Scientist: One tyrosine draws the eye on this target, the Peptidase M15C domain-containing protein. It sits on a helical surface, with greasy side chains on one side and a cluster of glutamates on the other. What are we working with?

Colleague: The stretch of target used here, possibly one domain of the protein, reads: MKLSEKQIIFSKNIASLIVYADMIGIDLTFGDAFRSESQILLNFFGYKVVKGGLFGVKLVKHRKLSKTLKSLHAKRLAVDFNFFVNGELTYDKEKLLELGEFWEGLHPDNKWGGFWKFLDTPHFQMNN
The binder is a nanobody, and its starting sequence is: EVQLQASGGGLVQPGGSLRLSCAASGIIFRFAILSWYRQAPGKQREVVATIIPKDRTTYQDSVEGRFTISRDMAKNTVYLQMNSLKPEDTAVYFCNAVDARGGFAEYWGQGTQVTVSS

Predicted structure:
């Protein structure tokens, strides 16, 4: 299957996820959808860009946010969300479990980060 | 093909009880939004009760405490237990399903008549 064909399926599945979330009382806002190669490198090596310095920006040490240089965000096959239940921000796995199960039931390649050993409840992806 | 078959209607005296059943085929209930609607003569069809994943339920104010929606995933059947029936509950009752895995398509069953009369 071509990457573009997977991206089309992924986009349609995200639309279904958003509608389903609303139906079951979970409001979503987008976090990261696409992640640039530069951001992948910053996350892996533990750096961030901040304002300051002679040229108005500088690179500073930060905690590592990723253990891989490969990211499905770079292929537009992953998206992060923020979640609100009764108006309150939440990342609780238990409150989001139904949404994650819905996502993984839409397609055999769909994975929700809430089922991982390294818990990542904002993260929804389609494996490549 | 999705098919919904409602049954269990009838004539009952005020204060009586009925249990409606709606058997479904062609849909998986785990991801379905299941509702009972009713339509009295000359009135708009209105939602009575809804059950969603994790068996979370909502009810129209006029039936809350008297009606209970439930489902049996093994039998692919949704129920409406109607207690303390009143003449204003007289209507044709319809089951409704929204199949979130099937593009949120909506399906209706045939109606079953409920009549509450002395």
């Amino acid at each position: 299957m071509k990457l573009s064909e997977k991206q089309i399926i992924f986009s349609k599945n995200i639309a279904s996820l958003i509608v389903y979330a609303d139906m079951i009382g979970i409001d979503l806002t987008f976090g990261d959808a696409f992640r640039s190669e530069s951001q992948i490198l910053l996350n892996f090596f533990g750096y961030k860009v901040v304002k300051g310095g002679l040229f108005g920006v500088k690179l500073v040490k930060h905690r590592k946010l990723s253990k891989t240089l490969k990211s499905l965000h770079a292929k537009r096959l992953a998206v992060d969300f923020n979640f609100f239940v009764n108006g309150e921000l939440t990342y609780d796995k238990e409150k989001l479990l139904e949404l994650g199960e819905f996502w993984e039931g839409l397609h055999p390649d769909n994975k929700w980060g809430g089922f991982w050993k390294f818990l990542d409840t904002p993260h929804f992806q389609m494996n490549n | 093909e999705v098919q919904l078959q409602a049954s269990g209607g009838g004539l009952v005296q005020p204060g009586g009880s009925l249990r409606l059943s709606c058997a479904a085929s062609g849909i998986i209930f785990r991801f379905a939004i299941l509702s009972w609607y009713r339509q009295a003569p000359g009135k708009q069809r209105e939602v009575v009760a809804t059950i969603i994943p994790k068996d979370r339920t909502t009810y129209q104010d006029s039936v809350e405490g008297r009606f209970t929606i439930s489902r049996d995933m093994a039998k692919n059947t949704v129920y409406l237990q109607m207690n303390s029936l009143k003449p204003e509950d007289t209507a044709v009752y319809f089951c409704n399903a929204v199949d979130a895995r099937g593009g949120f398509a909506e399906y209706w069953g045939q109606g079953t008549q409920v009549t509450v009369s002395s």
Both chains are numbered sequentially, so the nanobody numbers follow no antibody scheme. The structures are models, and every binding outcome is a computed estimate from predicted interfaces, not a measurement.

Scientist: So that tyrosine is Tyr20. What does the nanobody place around it?

Colleague: In the starting model, binder Pro53 (CDR2), Ala100 and Phe104 (both CDR3) pack on it. Phe104 also reaches target Ser16, Val19 and Met23. On the acidic side, binder Arg30 (CDR1) forms a salt bridge with target Glu101, Phe31 packs on Glu101 and Phe102, and Lys54 (CDR2) lies against Glu98. Ile33 packs on Met23 and Ile52 on Ile24, while Arg56 and Arg101 hydrogen-bond to the backbone of Ile24 and Gly105. This design is the first parent.

Scientist: Take F31Y+F104T. One substitution adds a hydroxyl in CDR1, the other trades a ring for a small polar side chain in CDR3.

Colleague: The variant underperforms the parent in silico. Phe104 had covered Ser16, Val19, Tyr20 and Met23, and the model finds no reliable placement for either new residue. Thr104 is probably too small and polar to replace the ring, though the pair can't be separated.

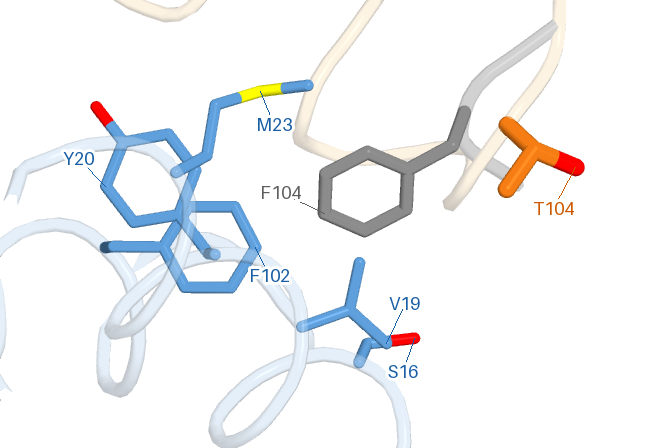
F104T beside target Ser16, Val19, Tyr20, Met23 and Phe102, with the old side chain in gray, the new one in orange and the target in blue, laid onto the earlier design's pose. The close-ups each come from a single predicted structure, whose polar contacts are dashed; a bond that most other predictions lack is treated as absent in the text.

Scientist: And P53D+F104N, which puts polar groups in both CDR2 and CDR3?

Colleague: Predicted binding is reduced, so the parent stays. Pro53 and Phe104 both pack on Tyr20 in the parent, and neither replacement settles into a dependable position. A likely reason is that polar side chains make poor substitutes against this greasy surface. The blame can't be divided between them.

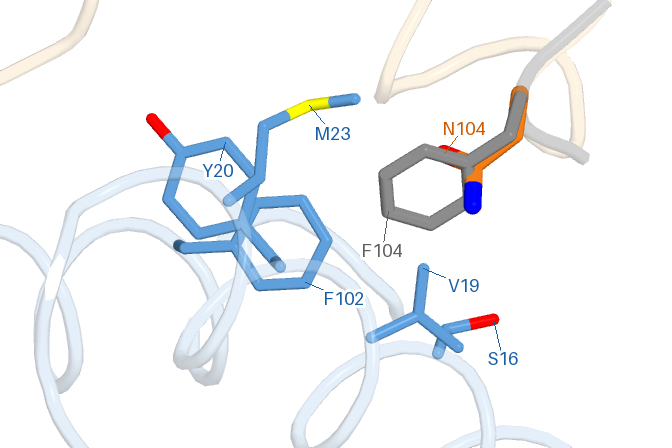
F104N near target Ser16, Val19, Tyr20, Met23 and Phe102, laid onto the earlier design's pose.

Scientist: What about P53L alone? That keeps position 53 greasy.

Colleague: It also underperforms in silico. Proline's packing on Tyr20 is given up, and the model is unsure where Leu53 goes. Since leucine is hydrophobic too, greasiness alone doesn't seem to be enough here; proline's compact, rigid shape may matter.

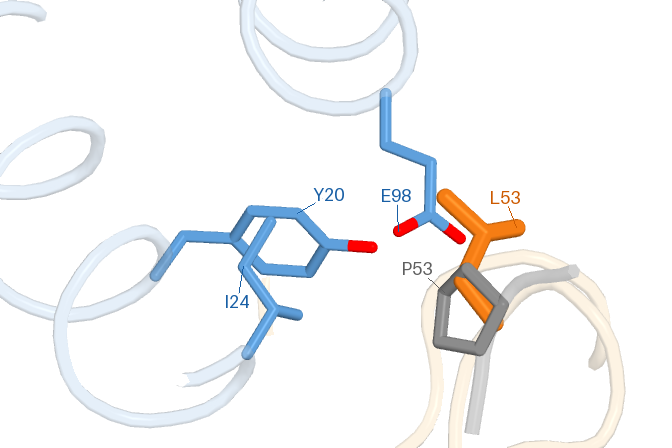
P53L with target Tyr20, Ile24 and Glu98.

Scientist: Next, K54R+G103R: one positive charge swapped for another in CDR2, and a long charged side chain where CDR3 had none.

Colleague: This variant outperforms the parent in silico and becomes the new parent. Lys54 only packed on Glu98, whereas Arg54 forms a salt bridge with it and hydrogen-bonds to the backbone of Ile24. Gly103 had no steady contact; Arg103 packs on target Lys12 and hydrogen-bonds to Asn13. Nearby, Phe31 now also reaches Tyr20, Arg56 shifts its hydrogen bond to the backbone of Met23, and Ile52 leaves Ile24. Arginine's charge plausibly suits Glu98, but the two substitutions share the credit.

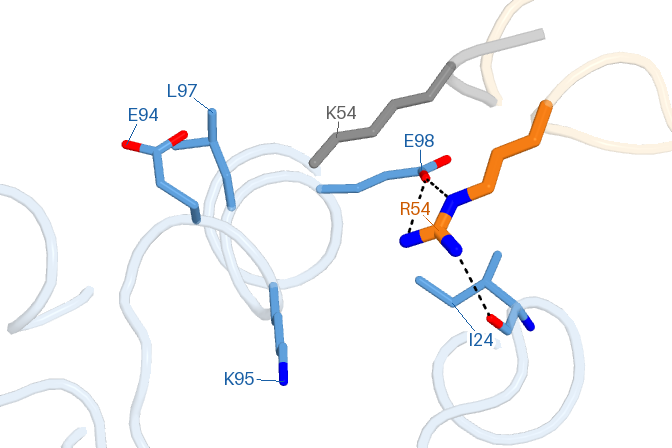
K54R with target Ile24, Glu94, Lys95, Leu97 and Glu98.

Scientist: From that parent, P53I+R56S changes two CDR2 neighbours.

Colleague: Predicted binding is strongly reduced. In this parent Pro53 packs on Tyr20 and Met23, and Arg56 hydrogen-bonds to the backbone of Met23. Neither new side chain gets a trustworthy placement. Serine is probably too short to do arginine's job, but the size of the drop belongs to the pair.

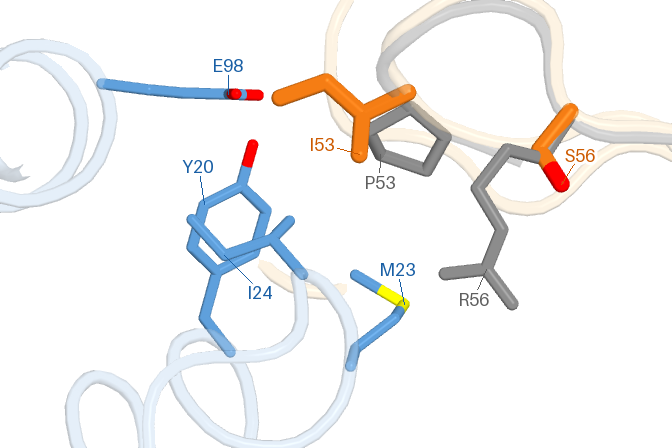
P53I+R56S with target Tyr20, Met23, Ile24 and Glu98, laid onto the earlier design's pose.

Scientist: How does R30F+F104L do? It removes a charge from CDR1 and a ring from CDR3.

Colleague: Much worse than the parent in silico. Arg30 had paired with Glu101, and Phe104 had packed on Ser16, Val19 and Tyr20. The model commits to no position for either replacement. Phenylalanine can't offer Glu101 an opposite charge, which is a plausible part of the loss.

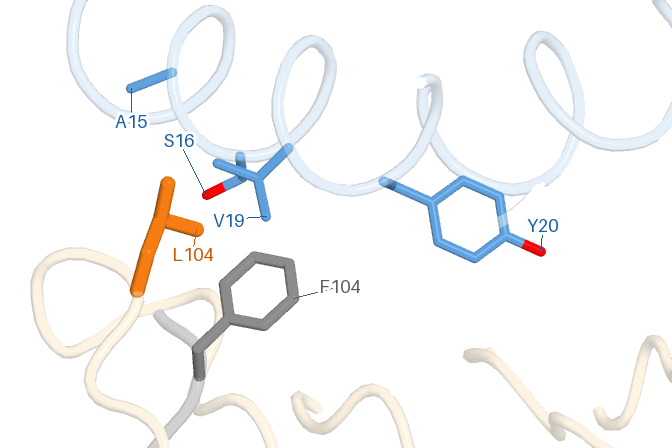
F104L with target Ala15, Ser16, Val19 and Tyr20.

Scientist: R54A+R103Y takes away both of the arginines the parent has just gained.

Colleague: It underperforms in silico. Tyr103 keeps the packing on Lys12 and the hydrogen bond to Asn13, but Ala54 makes no lasting contact, so the salt bridge with Glu98 and the bond to the Ile24 backbone both vanish. Arg56 also loses its hydrogen bond to Met23. The visible damage is around position 54, where alanine brings no charge, although R103Y isn't cleared by that.

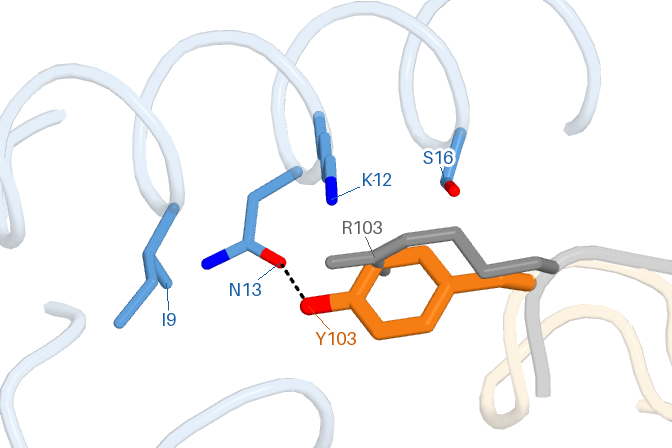
R103Y with target Ile9, Lys12, Asn13 and Ser16.

Scientist: P53N+F104L, then: a polar side chain in CDR2 and a smaller greasy one in CDR3.

Colleague: Predicted binding falls sharply. Pro53's packing on Tyr20 and Met23 and Phe104's on Ser16, Val19 and Tyr20 are both put at risk, and the poses of Asn53 and Leu104 are too uncertain to read. Leucine is greasy but has no aromatic ring, which may count against it beside Tyr20.

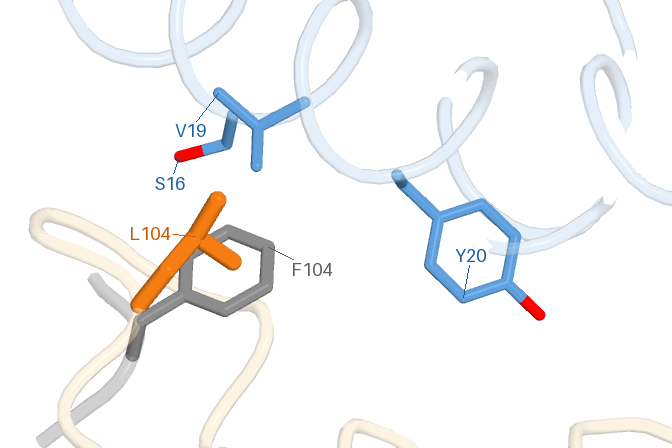
F104L with target Ser16, Val19 and Tyr20.

Scientist: Does R30S+I52Y fare any differently? It shortens one CDR1 side chain and enlarges one in CDR2.

Colleague: The parent remains ahead; the variant is predicted to bind less well. Ser30 makes no stable contact, so the salt bridge with Glu101 is gone. Ile52 had packed on Met23, and Tyr52 only grazes it. Losing a charge opposite a glutamate is the simpler explanation, but I52Y may contribute.

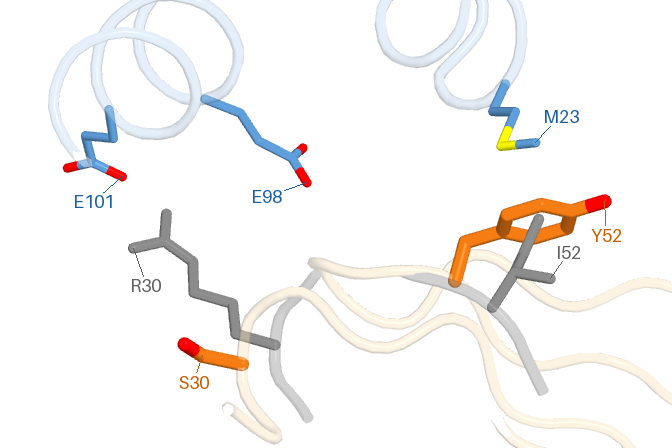
R30S+I52Y with target Met23, Glu98 and Glu101.

Scientist: Now R56L+R103S, which removes an arginine from CDR2 and another from CDR3.

Colleague: A large drop in silico. Arg56 bonds to the backbone of Met23, while Arg103 packs on Lys12 and bonds to Asn13. The model can't place either substitute with confidence. Leucine's side chain can't form a hydrogen bond and serine's is short, so both swaps look poor, with no way here to rank them.

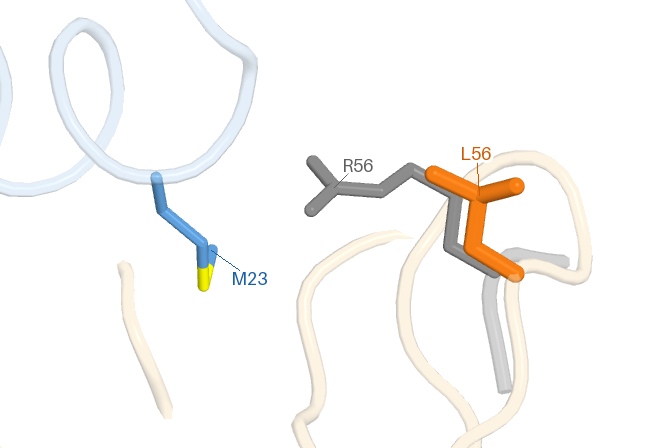
R56L with target Met23, laid onto the earlier design's pose.

Scientist: I33W is a single substitution, a far bulkier side chain in CDR1.

Colleague: Predicted binding is reduced. Ile33 packs on Met23, and the model has no firm view of where Trp33 would sit. Tryptophan may simply be too big for the space isoleucine fills.

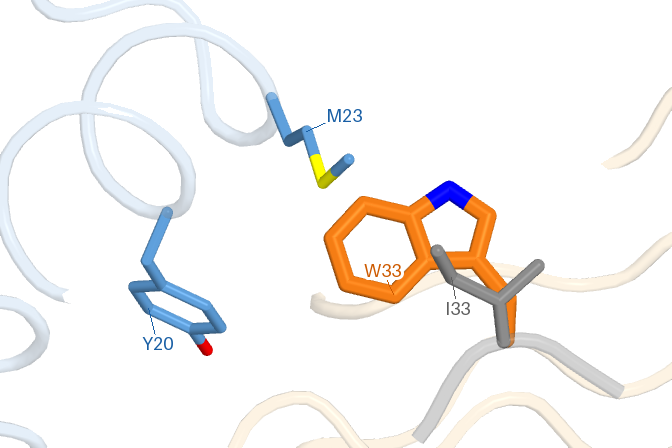
I33W with target Tyr20 and Met23.

Scientist: Then R103L+F104I, two neighbours in CDR3, both made aliphatic.

Colleague: It falls far behind the parent in silico. Arg103's contacts with Lys12 and Asn13 and Phe104's packing on Ser16, Val19 and Tyr20 are all in play, and neither new residue has a pose worth trusting. Leu103 can't hydrogen-bond to Asn13 through its side chain, and Ile104 lacks a ring; either could matter.

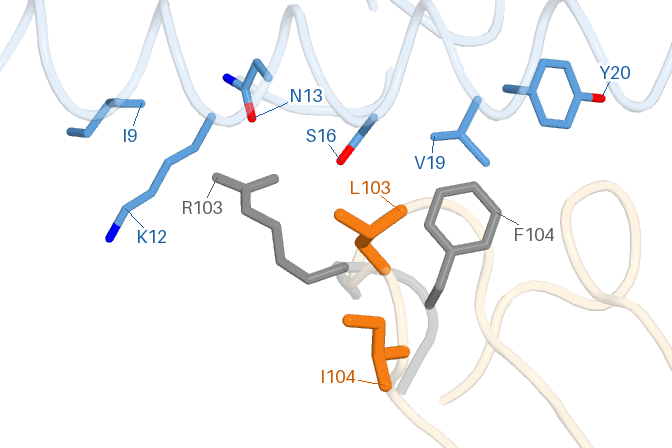
R103L+F104I with target Ile9, Lys12, Asn13, Ser16, Val19 and Tyr20, laid onto the earlier design's pose.

Scientist: Can R56L be judged by itself?

Colleague: Yes, and alone it still underperforms in silico, though less severely than when joined with R103S. Leu56 makes no steady contact, so the hydrogen bond to the Met23 backbone is lost. Arg101's bond to the Gly105 backbone goes too. Leucine's nonpolar side chain can't replace the polar contact.

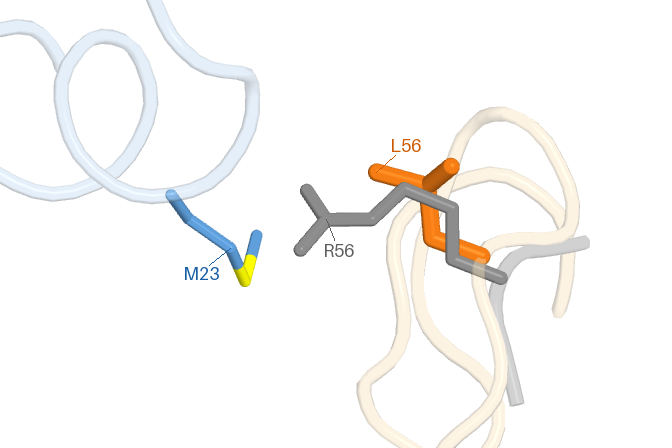
R56L with target Met23.

Scientist: R101L also trades an arginine for leucine, this time in CDR3.

Colleague: This one outperforms the parent in silico, and the substitution is carried forward. Arg101 packs on Phe102, Gly105 and Leu106 and hydrogen-bonds to the Gly105 backbone. Leu101 gives up that bond but keeps all the packing. An uncharged, greasy side chain probably sits more comfortably against Phe102 and Leu106.

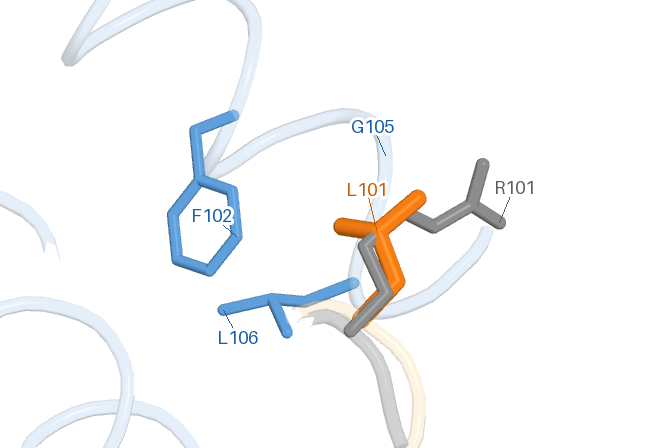
R101L with target Phe102, Gly105 and Leu106.

Scientist: On the new parent, F31I+R54H replaces a ring in CDR1 and an arginine in CDR2.

Colleague: Predicted binding is greatly reduced, even though new contacts appear. Ile31 packs on Glu98, Glu101 and Phe102, and its backbone hydrogen-bonds to Tyr20. His54 hydrogen-bonds to Glu98 and to the backbone of Glu94 and Lys95. But Arg54's salt bridge with Glu98 is gone, Pro53 leaves Tyr20 and Met23 for Ile24 and Glu98, and Arg103 no longer packs on Lys12. Histidine is a less dependable positive charge than arginine, which may explain part of it.

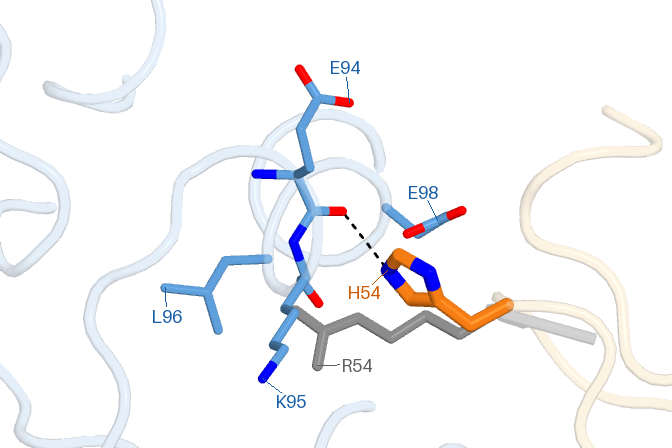
R54H with target Glu94, Lys95, Leu96 and Glu98, the old binder laid onto the new pose.

Scientist: And I28G+T58S? Neither parent residue touches the target.

Colleague: Predicted binding is improved, and this variant replaces the parent. Gly28 and Ser58 make no steady contact either. What changes is the charge pairing nearby: Arg54 moves its salt bridge from Glu98 to Glu101 while still packing on Glu98, and Arg56 now pairs with Glu98. Arg54 loses its bond to the Ile24 backbone, and Pro53 its packing on Met23. The contacts don't explain how two distant substitutions would cause this, and neither can claim the gain alone.

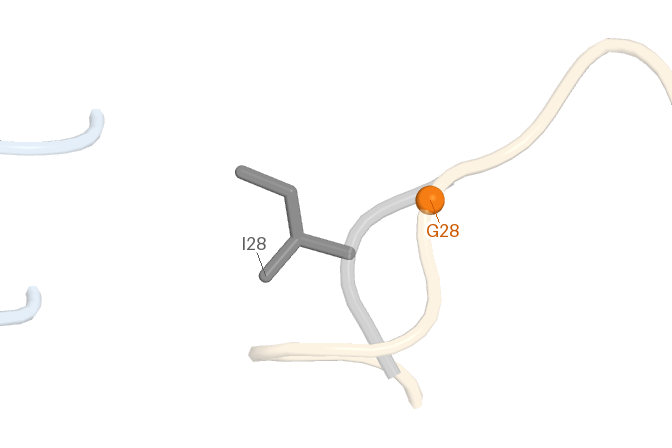
I28G, with no target residue close enough to be drawn.

Scientist: Which design stands at the end?

Colleague: That last one, carrying K54R, G103R, R101L, I28G and T58S. It far outperforms the starting design in silico, with moderate confidence in its modelled interface. Its sequence is: EVQLQASGGGLVQPGGSLRLSCAASGIGFRFAILSWYRQAPGKQREVVATIIPRDRTSYQDSVEGRFTISRDMAKNTVYLQMNSLKPEDTAVYFCNAVDALGRFAEYWGQGTQVTVSS

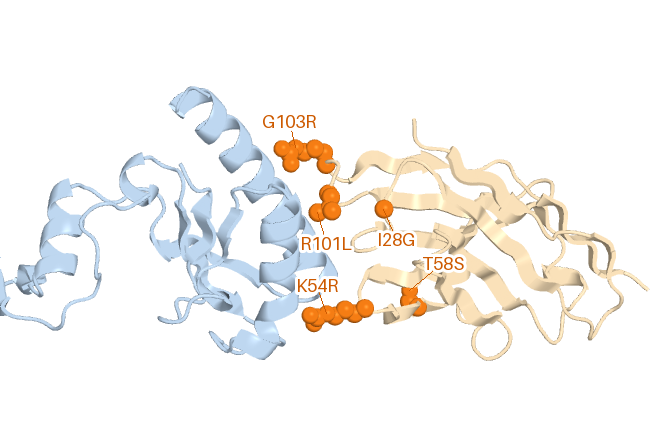
The whole final complex, with the target in pale blue, the binder in pale orange and the side chains that differ from the start as orange spheres.

Scientist: What does this target want from a binder, then?

Colleague: Around Tyr20, the predictions favor Phe104 and Pro53. Threonine, asparagine, leucine and isoleucine all lose at 104, but always alongside another substitution, so the case for an aromatic ring is strong rather than proven. At 53, leucine loses alone, and aspartate, isoleucine and asparagine lose in pairs, so keep the proline. Ile33 suits Met23 better than tryptophan does.

Scientist: And the glutamates?

Colleague: They favor positive charge. Keep arginine at 30 and 54, facing Glu98 and Glu101; the replacements tested there lose, though only in pairs. Keep Arg56 as well, since leucine fails there by itself. Phe31 looks worth keeping, but tyrosine and isoleucine were tested only in company.

Scientist: That leaves the rest of CDR3.

Colleague: Position 101 favors greasy leucine against Phe102 and Leu106, the clearest single gain. Position 103 seems to want a side chain that can reach Lys12 and Asn13: arginine does, and tyrosine keeps those contacts, though its variant loses overall. So avoid stripping charge beside the glutamates, shrinking Phe104 or crowding Met23, and don't take new contacts as proof of better predicted binding.